# Designing a nanobody against a Mitsuokella STAS domain-containing protein

Target sequence: MKYVFISDDTATVAVDGRYDLVRNVEVTKEIQDALGQGCRRIHIDLSKTTYIDSSVEWSWIRMYRRVGDTNFRLSGASGMVLDALRTAKFDKWIR

Starting nanobody, numbered sequentially along its chain: QVQLVESGGGLVQPGRSLRLSCAASGYVDGMDIMAWYRQAPGKQRELVASISGESTTSYADSVKGRFTISRDNGKNTVYLQMNSLKPEDTAVYYCNVVDTPYWGQGTQVTVSS

Here is the predicted structure of the unmutated complex.
């Protein structure tokens, strides 16, 4: 896996730079594989991410619905990425 | 459940064009991401093009400027316009609703003199 790292039952996503449509399609496939291996939690680590697009936000909606609200979290967002999260009201998952 | 049916493949000479269609039946959300993949004999399946619910597109480097992905949400259909075809484009082409296990059976594209 290029973007997803598994530890315990958590799939952690880390995208360096632009988390755009191309990356989103690749990340989503890796998440499917991790969930198929028994992961129950998803953590999106945005600490190195400098850009997200709306396709990513929609994919996160599908992810949190699949694993449950308490099993989905975001971390590390800053700058324009953090502003985008607040505009989309995703800041409730920052923890 | 979603069924996907690809069509529009065929045998064509280099430099010619083809238009592939992917008809989805069952539930596909208008915000779902749709993608075209291809698989040549002996190779792994590769992402060719993707389109978001807001019609943002992305392409593999090998097809940029030659291929165009589009969608018609009213007909639940995704298209791949393939211009300036090369022998290297020979493959079975598949469509997929991203983040789902739903794949079509594929349509063969053969580019040969």
């Amino acid at each position: 896996m290029k973007y997803v790292f598994i530890s315990d039952d958590t799939a952690t996503v880390a995208v360096d730079g632009r988390y755009d449509l191309v990356r989103n399609v690749e990340v989503t496939k890796e998440i499917q594989d991790a969930l198929g291996q028994g992961c129950r939690r998803i953590h999106i680590d945005l600490s190195k991410t400098t850009y997200i697009d709306s396709s990513v936000e929609w994919s996160w909606i599908r992810m949190y619905r699949r694993v449950g609200d308490t099993n989905f979290r975001l971390s590390g967002a800053s700058g324009m990425v953090l502003d985008a999260l607040r505009t989309a009201k995703f800041d409730k998952w920052i923890r | 459940q979603v069924q996907l049916v690809e069509s529009g493949g065929g045998l064509v000479q280099p430099g010619r064009s083809l238009r592939l269609s992917c008809a989805a039946s069952g539930y596909v959300d208008g915000m779902d991401i749709m993608a075209w993949y291809r698989q040549a004999p002996g190779k792994q399946r590769e992402l060719v093009a993707s389109i978001s619910g807001e019609s943002t597109t992305s392409y593999a480097d090998s097809v940029k400027g030659r291929f165009t992905i589009s969608r018609d949400n009213g007909k639940n259909t995704v298209y791949l316009q393939m211009n300036s075809l090369k022998p290297e484009d020979t493959a079975v082409y598949y469509c997929n609703v991203v983040d789902t296990p739903y794949w079509g059976q594929g349509t063969q594209v053969t580019v040969s003199s």

Every structure and every effect on binding here is computed, not measured, and reflects how a structure prediction model judged the interface.

## Across the binding loops

Round 1. What do the binder edits Asp32→Asn, Ser52→Phe and Val98→Pro do? Asp32 in CDR1 forms a salt bridge with target Arg62, Ser52 in CDR2 grazes target Leu21 and Ser55, and Val98 in CDR3 rests against target Val25 and Thr28.

Prediction: Predicted binding is reduced, so the starting nanobody remains the best design so far. The model cannot place the variant confidently, which leaves its contacts unknown and no single edit to blame.

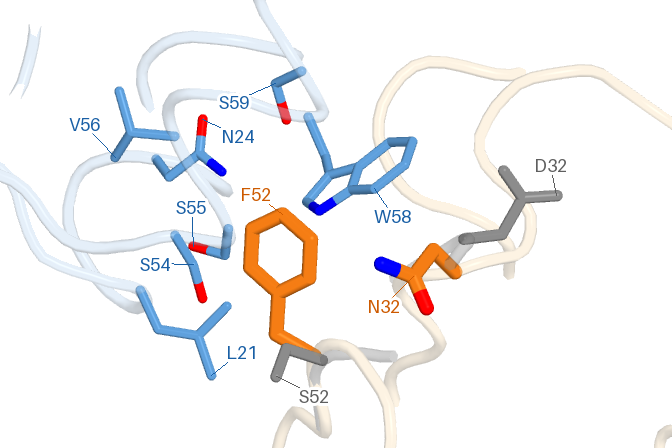
Ser52→Phe and Asp32→Asn overlaid on the earlier pose near Leu21, Ser55 and Trp58, with old side chains gray, new ones orange and target residues blue. Each close-up shows one of several predicted models, with close polar atoms joined by dashes; the text goes by what most predictions agree on, which may be fewer bonds.

Round 2. How about Asp29→Glu with Thr56→Tyr? Asp29 in CDR1 has no lasting target contact, and Thr56 in CDR2 only brushes target Leu21.

Prediction: This is a poorer predicted binder, with no reliable pose, and it is dropped. The sparse original contacts do not explain why.

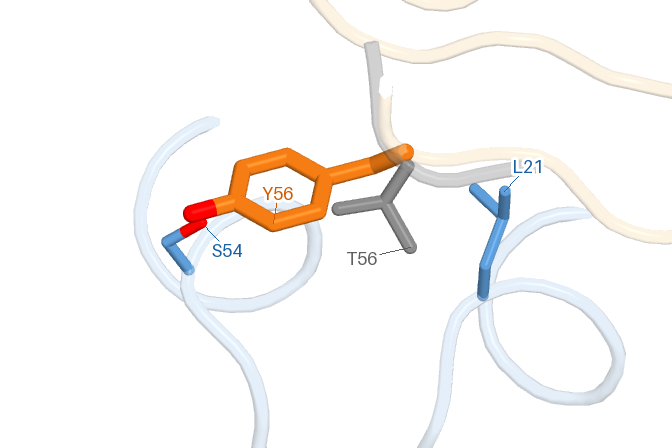
Thr56→Tyr overlaid on the earlier pose near target Leu21 and Ser54.

Round 3. What follows from Ser58→Arg and Pro101→Gly? Ser58 in CDR2 lies against target Leu21, while Pro101 in CDR3 makes no consistent contact.

Prediction: The pair is predicted to diminish binding and is discarded. Its placement is uncertain, but arginine may suit a nonpolar neighbor badly, and glycine may loosen the loop.

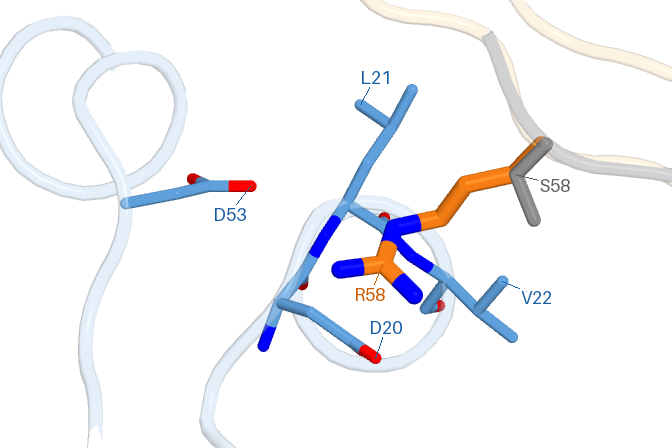
Ser58→Arg overlaid on the earlier pose near target Asp20, Leu21 and Asp53.

## Around target Leu21 and Val25

Round 4. What happens with Ser50→Phe and Ile51→Val in CDR2? Ser50 sits against target Leu21, which Ile51 only skims.

Prediction: The variant is predicted to bind more weakly and is set aside. No dependable pose emerges. Phenylalanine matches leucine chemically, but may need more room than serine leaves.

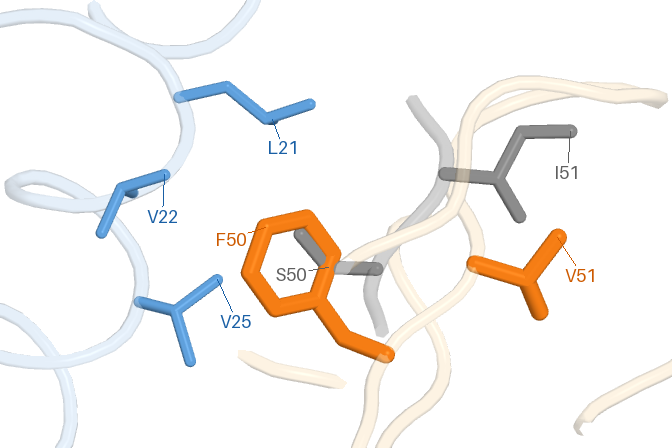
Ser50→Phe and Ile51→Val beside target Leu21, Val22 and Val25.

Round 5. How do Ile33→Leu and Thr57→Val fare? Ile33 in CDR1 presses on target Leu21 and Ser55, and Thr57 in CDR2 is at the fringe of that leucine.

Prediction: Predicted binding is reduced, the pose is doubtful, and neither edit stays. Leucine is isoleucine's isomer, so branching may matter at position 33, although valine also removes a hydroxyl at 57.

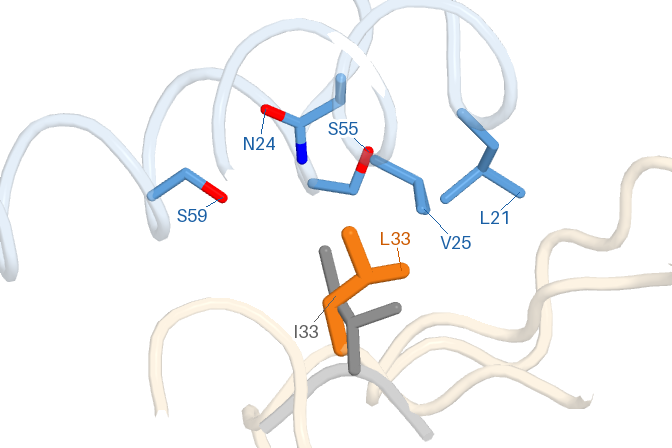
Ile33→Leu beside target Leu21, Val25 and Ser55.

Round 6. What do Ser58→Phe and Val98→Tyr bring? Binder Ser58 meets target Leu21, and Val98 meets target Val25 and Thr28.

Prediction: They give a poorer predicted binder and are rejected. The model finds no convincing fit, perhaps because the rings crowd a helical surface that smaller residues already reach.

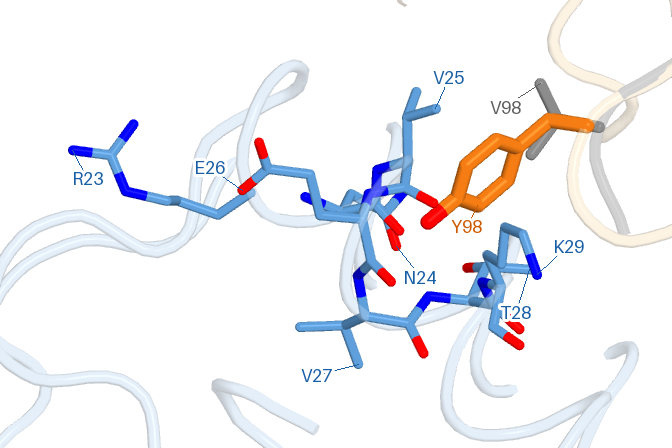
Val98→Tyr overlaid on the earlier pose near target Val25, Thr28 and Lys29.

Round 7. What comes of Asp32→Trp, Ile33→Trp and Asp99→Trp? Asp32 pairs with target Arg62, and Ile33 touches target Leu21 and Ser55. Asp99 in CDR3 contacts target Thr28 and forms a salt bridge with target Arg66.

Prediction: The set is predicted to diminish binding and is not kept. The pose is unresolved. Removing both charge pairs while adding so much bulk is a plausible cause.

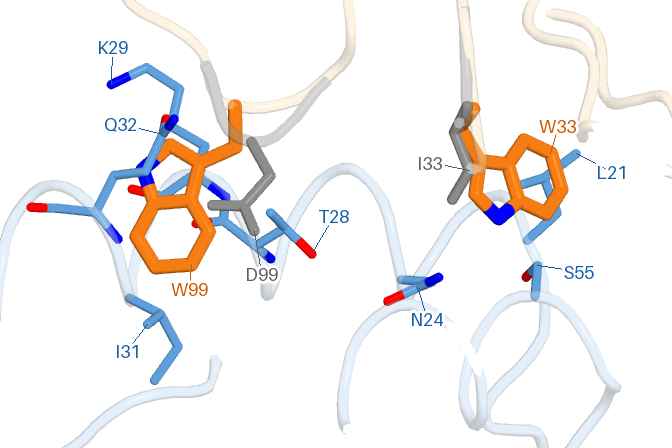
Asp99→Trp and Ile33→Trp overlaid on the earlier pose near target Leu21, Thr28 and Gln32.

Round 8. What about Ile33→Met, Ile51→Met and Val98→Leu? Ile33 lies on target Leu21 and Ser55, Ile51 grazes that leucine, and Val98 lies on target Val25 and Thr28.

Prediction: This variant is predicted to bind more weakly, lacks a trustworthy pose, and is dropped. All the replacements are hydrophobic, which suggests that shape counts as well as greasiness.

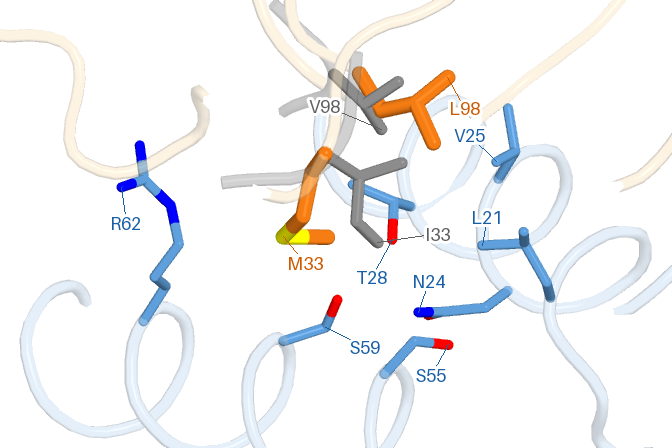
Ile33→Met and Val98→Leu overlaid on the earlier pose near target Leu21, Val25 and Thr28.

## CDR1, CDR2 and the target helices

Round 9. How does the design respond to Met31→Ile, Ser50→Asp and Ser58→Asn? Met31 in CDR1 leans on target Trp58, and both serines adjoin target Leu21.

Prediction: Predicted binding is reduced and the edits are discarded. The docking is uncertain, though burying a charged aspartate against leucine could be costly.

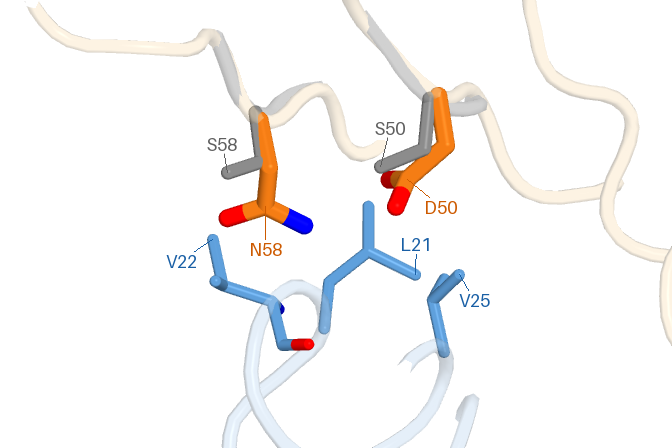
Ser58→Asn and Ser50→Asp overlaid on the earlier pose near target Leu21 and Val25.

Round 10. What do Ile51→Leu, Glu54→Tyr and Thr56→Leu do to CDR2? Glu54 hydrogen-bonds to target Ser54, and the other two make glancing contact with target Leu21.

Prediction: The result is a poorer predicted binder, which is set aside. With no credible pose, the contacts cannot tell us which edit matters.

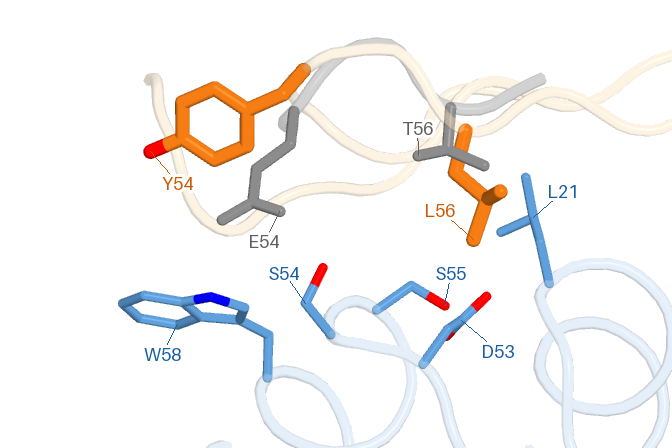
Glu54→Tyr and Thr56→Leu overlaid on the earlier pose near target Leu21, Ser54 and Trp58.

Round 11. What is the effect of Ile33→Val, Ser50→Thr and Thr57→Val? Ile33 contacts target Leu21 and Ser55. Ser50 rests on the same leucine, and Thr57 just reaches it.

Prediction: Together they are predicted to diminish binding, and none is retained. The model is unsure of the pose. Even changes this small may disturb the fit around target Leu21.

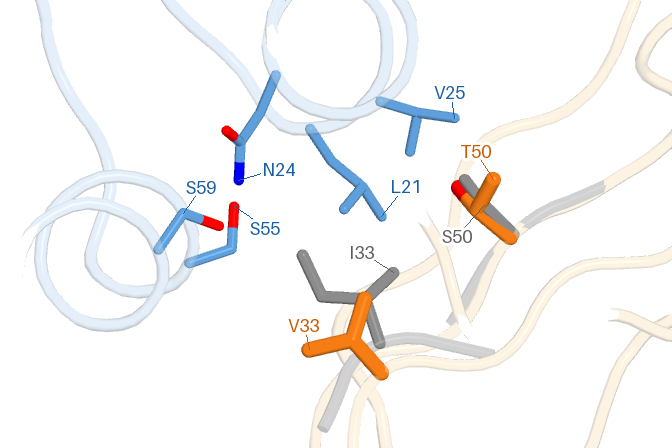
Ile33→Val and Ser50→Thr overlaid on the earlier pose near target Leu21 and Ser55.

Round 12. Where do Ile33→Thr, Thr57→Asn and Ser58→Gly lead? Ile33 and Ser58 both sit against target Leu21, Ile33 also meets target Ser55, and Thr57 brushes the leucine.

Prediction: The variant is predicted to bind more weakly and is rejected. It has no settled placement, possibly because smaller or more polar residues cover the leucine less well.

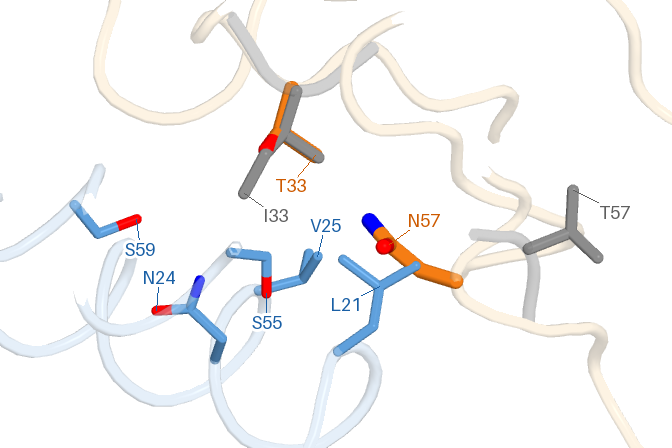
Ile33→Thr and Thr57→Asn overlaid on the earlier pose near target Leu21 and Ser55.

## Target Leu21, Trp58 and the arginines

Round 13. What happens with Ser50→Met and Asp99→Ser? Ser50 touches target Leu21, while Asp99 touches target Thr28 and pairs with target Arg66.

Prediction: Predicted binding is reduced, with no firm pose, so the pair is dropped. Serine cannot form the salt bridge, and methionine may be too long for position 50.

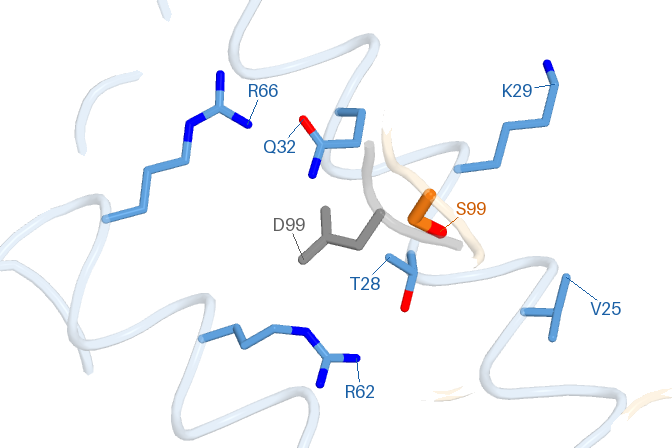
Asp99→Ser beside target Thr28, Arg62 and Arg66.

Round 14. How do Met31→Phe and Ser52→Asp fare? Met31 contacts target Trp58, and Ser52 skims target Leu21 and Ser55.

Prediction: This is a poorer predicted binder and goes no further. The pose is too uncertain to show whether the rings meet, and aspartate may be unwelcome beside the leucine.

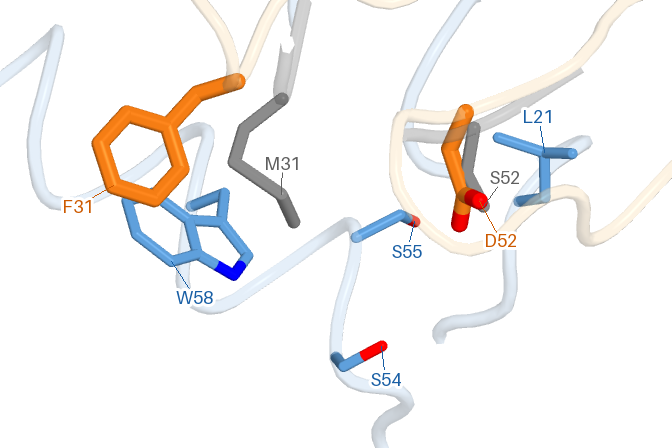
Met31→Phe and Ser52→Asp overlaid on the earlier pose near target Leu21, Ser55 and Trp58.

Round 15. What do Asp32→Trp, Asp99→Leu and Thr100→Ile bring? The aspartates form salt bridges with target Arg62 and Arg66, respectively, and Asp99 also meets target Thr28. Thr100 in CDR3 grazes target Gln32 and Arg62.

Prediction: They are predicted to diminish binding and are discarded. No clear pose is found. As in round 7, hydrophobic replacements probably leave the arginines short of partners.

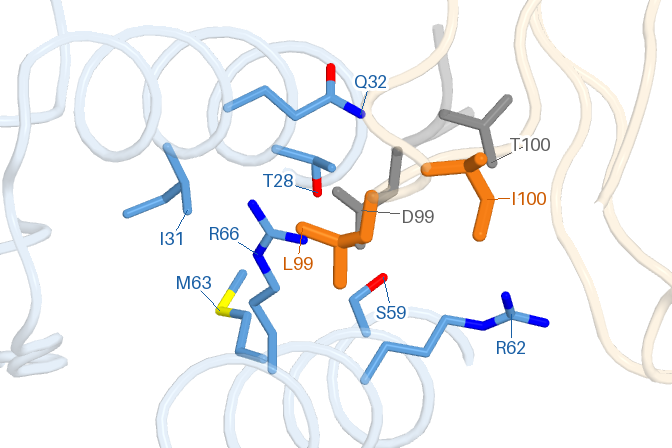
Asp99→Leu and Thr100→Ile beside target Gln32, Arg62 and Arg66.

Round 16. What about Ser50→Arg, Ser58→Asp and Val98→Asp? The serines border target Leu21, and Val98 covers target Val25 and Thr28.

Prediction: The variant is predicted to bind more weakly and is not kept. Its pose is unreliable, but charges would be expected to gain little for shedding water against this largely nonpolar patch.

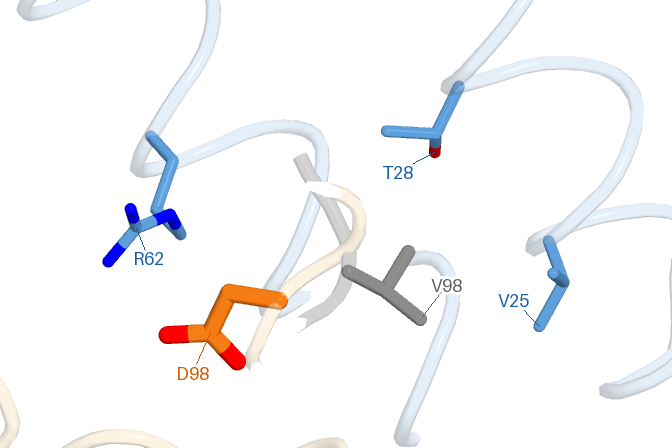
Val98→Asp overlaid on the earlier pose near target Val25, Thr28 and Arg62.

Round 17. What follows from Ser52→Met and Glu54→Pro? Ser52 lightly contacts target Leu21 and Ser55, and Glu54 hydrogen-bonds to target Ser54.

Prediction: Predicted binding is reduced, and the starting nanobody is still the best design so far. The model cannot dock this variant with confidence. Proline restricts the backbone and might distort CDR2.

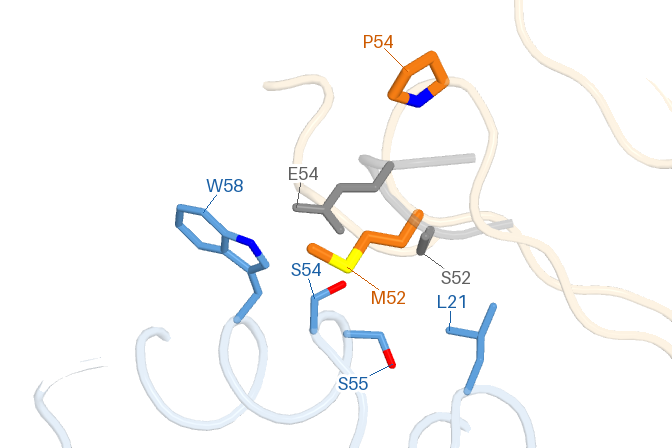
Ser52→Met and Glu54→Pro beside target Leu21, Ser54 and Trp58.

Round 18. What comes of Asp29→Glu, Met31→Asp and Thr100→Pro? Asp29 has no regular contact, Met31 leans on target Trp58, and Thr100 brushes target Gln32 and Arg62.

Prediction: Predicted binding is improved, and all three edits are carried forward. Asp31 still lies against target Trp58, while Glu29 and Pro100 just reach target Arg62. Elsewhere, framework Tyr37 now meets target Lys29, and target Gln32 gains a contact from Pro101 and a backbone hydrogen bond with Val98. The bond from Glu54 to target Ser54 is lost.

Extra negative charge near the arginine and a stiffer CDR3 may help the binder settle, but no edit can be credited alone.

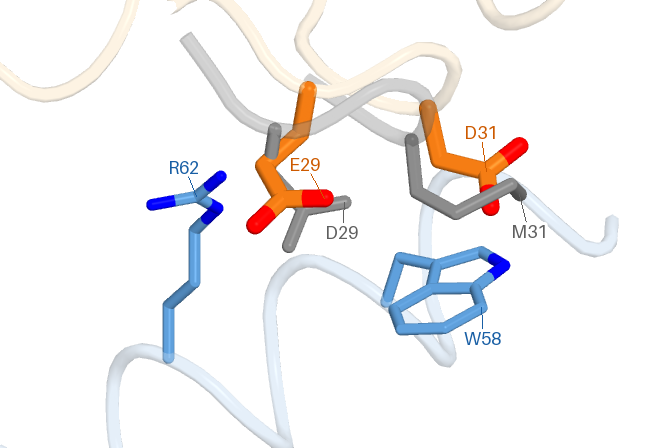
Met31→Asp and Asp29→Glu beside target Trp58 and Arg62.

Round 19. What do Asp32→Asn and Ser52→Phe do to the best design so far? Here Asp32 forms a salt bridge with target Arg62, and Ser52 rests against target Leu21.

Prediction: The variant is predicted to bind far more tightly, and both edits are kept. Phe52 spans target Leu21, Ser54, Ser55 and Trp58. Asn32 gives up the salt bridge and lies against that tryptophan, which Ile33 now contacts too. The phenyl ring probably fills space that serine left open, while other acidic residues partner the arginine.

Round 1 included both edits, but with Val98→Pro and without the round 18 changes. Either difference could explain the opposite predictions.

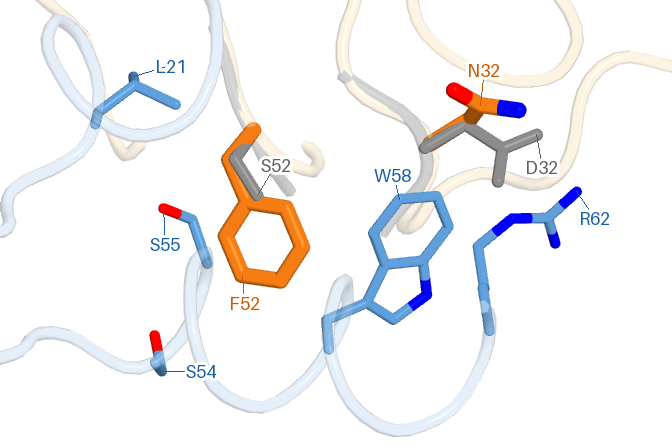
Ser52→Phe and Asp32→Asn beside target Leu21, Ser55, Trp58 and Arg62.

## The interface as a whole

The best design overall carries Asp29→Glu, Met31→Asp, Asp32→Asn, Ser52→Phe and Thr100→Pro. It is a far better predicted binder than the start, and its modelled interface is moderately confident.

Final sequence: QVQLVESGGGLVQPGRSLRLSCAASGYVEGDNIMAWYRQAPGKQRELVASIFGESTTSYADSVKGRFTISRDNGKNTVYLQMNSLKPEDTAVYYCNVVDPPYWGQGTQVTVSS

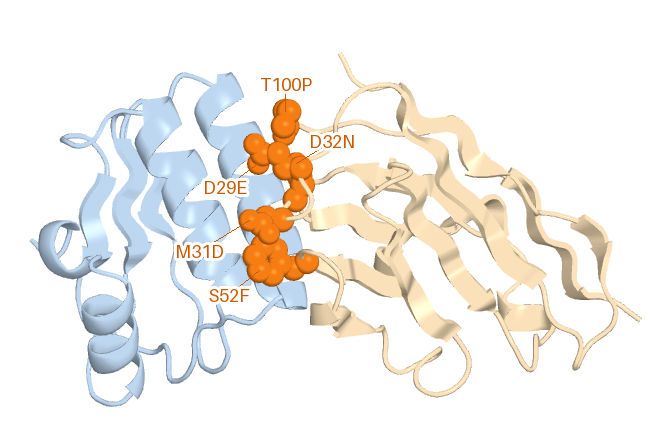
The final complex, with the target pale blue, the binder pale orange and the changed side chains as orange spheres.

The predictions favor covering target Leu21 and Trp58 with an aromatic residue at binder position 52 and isoleucine at 33. Small serines at 50 and 58 flank the leucine, and Asp31 and Asn32 lie against the tryptophan. Target Val25 takes nonpolar partners in framework Leu47 and in Val98, which also covers target Thr28.

The polar side of the site appears to want acids and hydrogen-bonding groups. Binder Glu29 and Asp99 form salt bridges with target Arg62. Asp99 and the Val98 backbone hydrogen-bond to target Gln32, with Pro101 alongside, while Asn96 bonds to target Lys29 and Tyr37 rests against it.

The predictions argue against bulk or charge at binder positions 50, 58 and 98, against removing the acid at 99, and against even conservative swaps of Ile33. These cautions are tentative, because every such edit came with others, was made on the starting design and left the pose uncertain.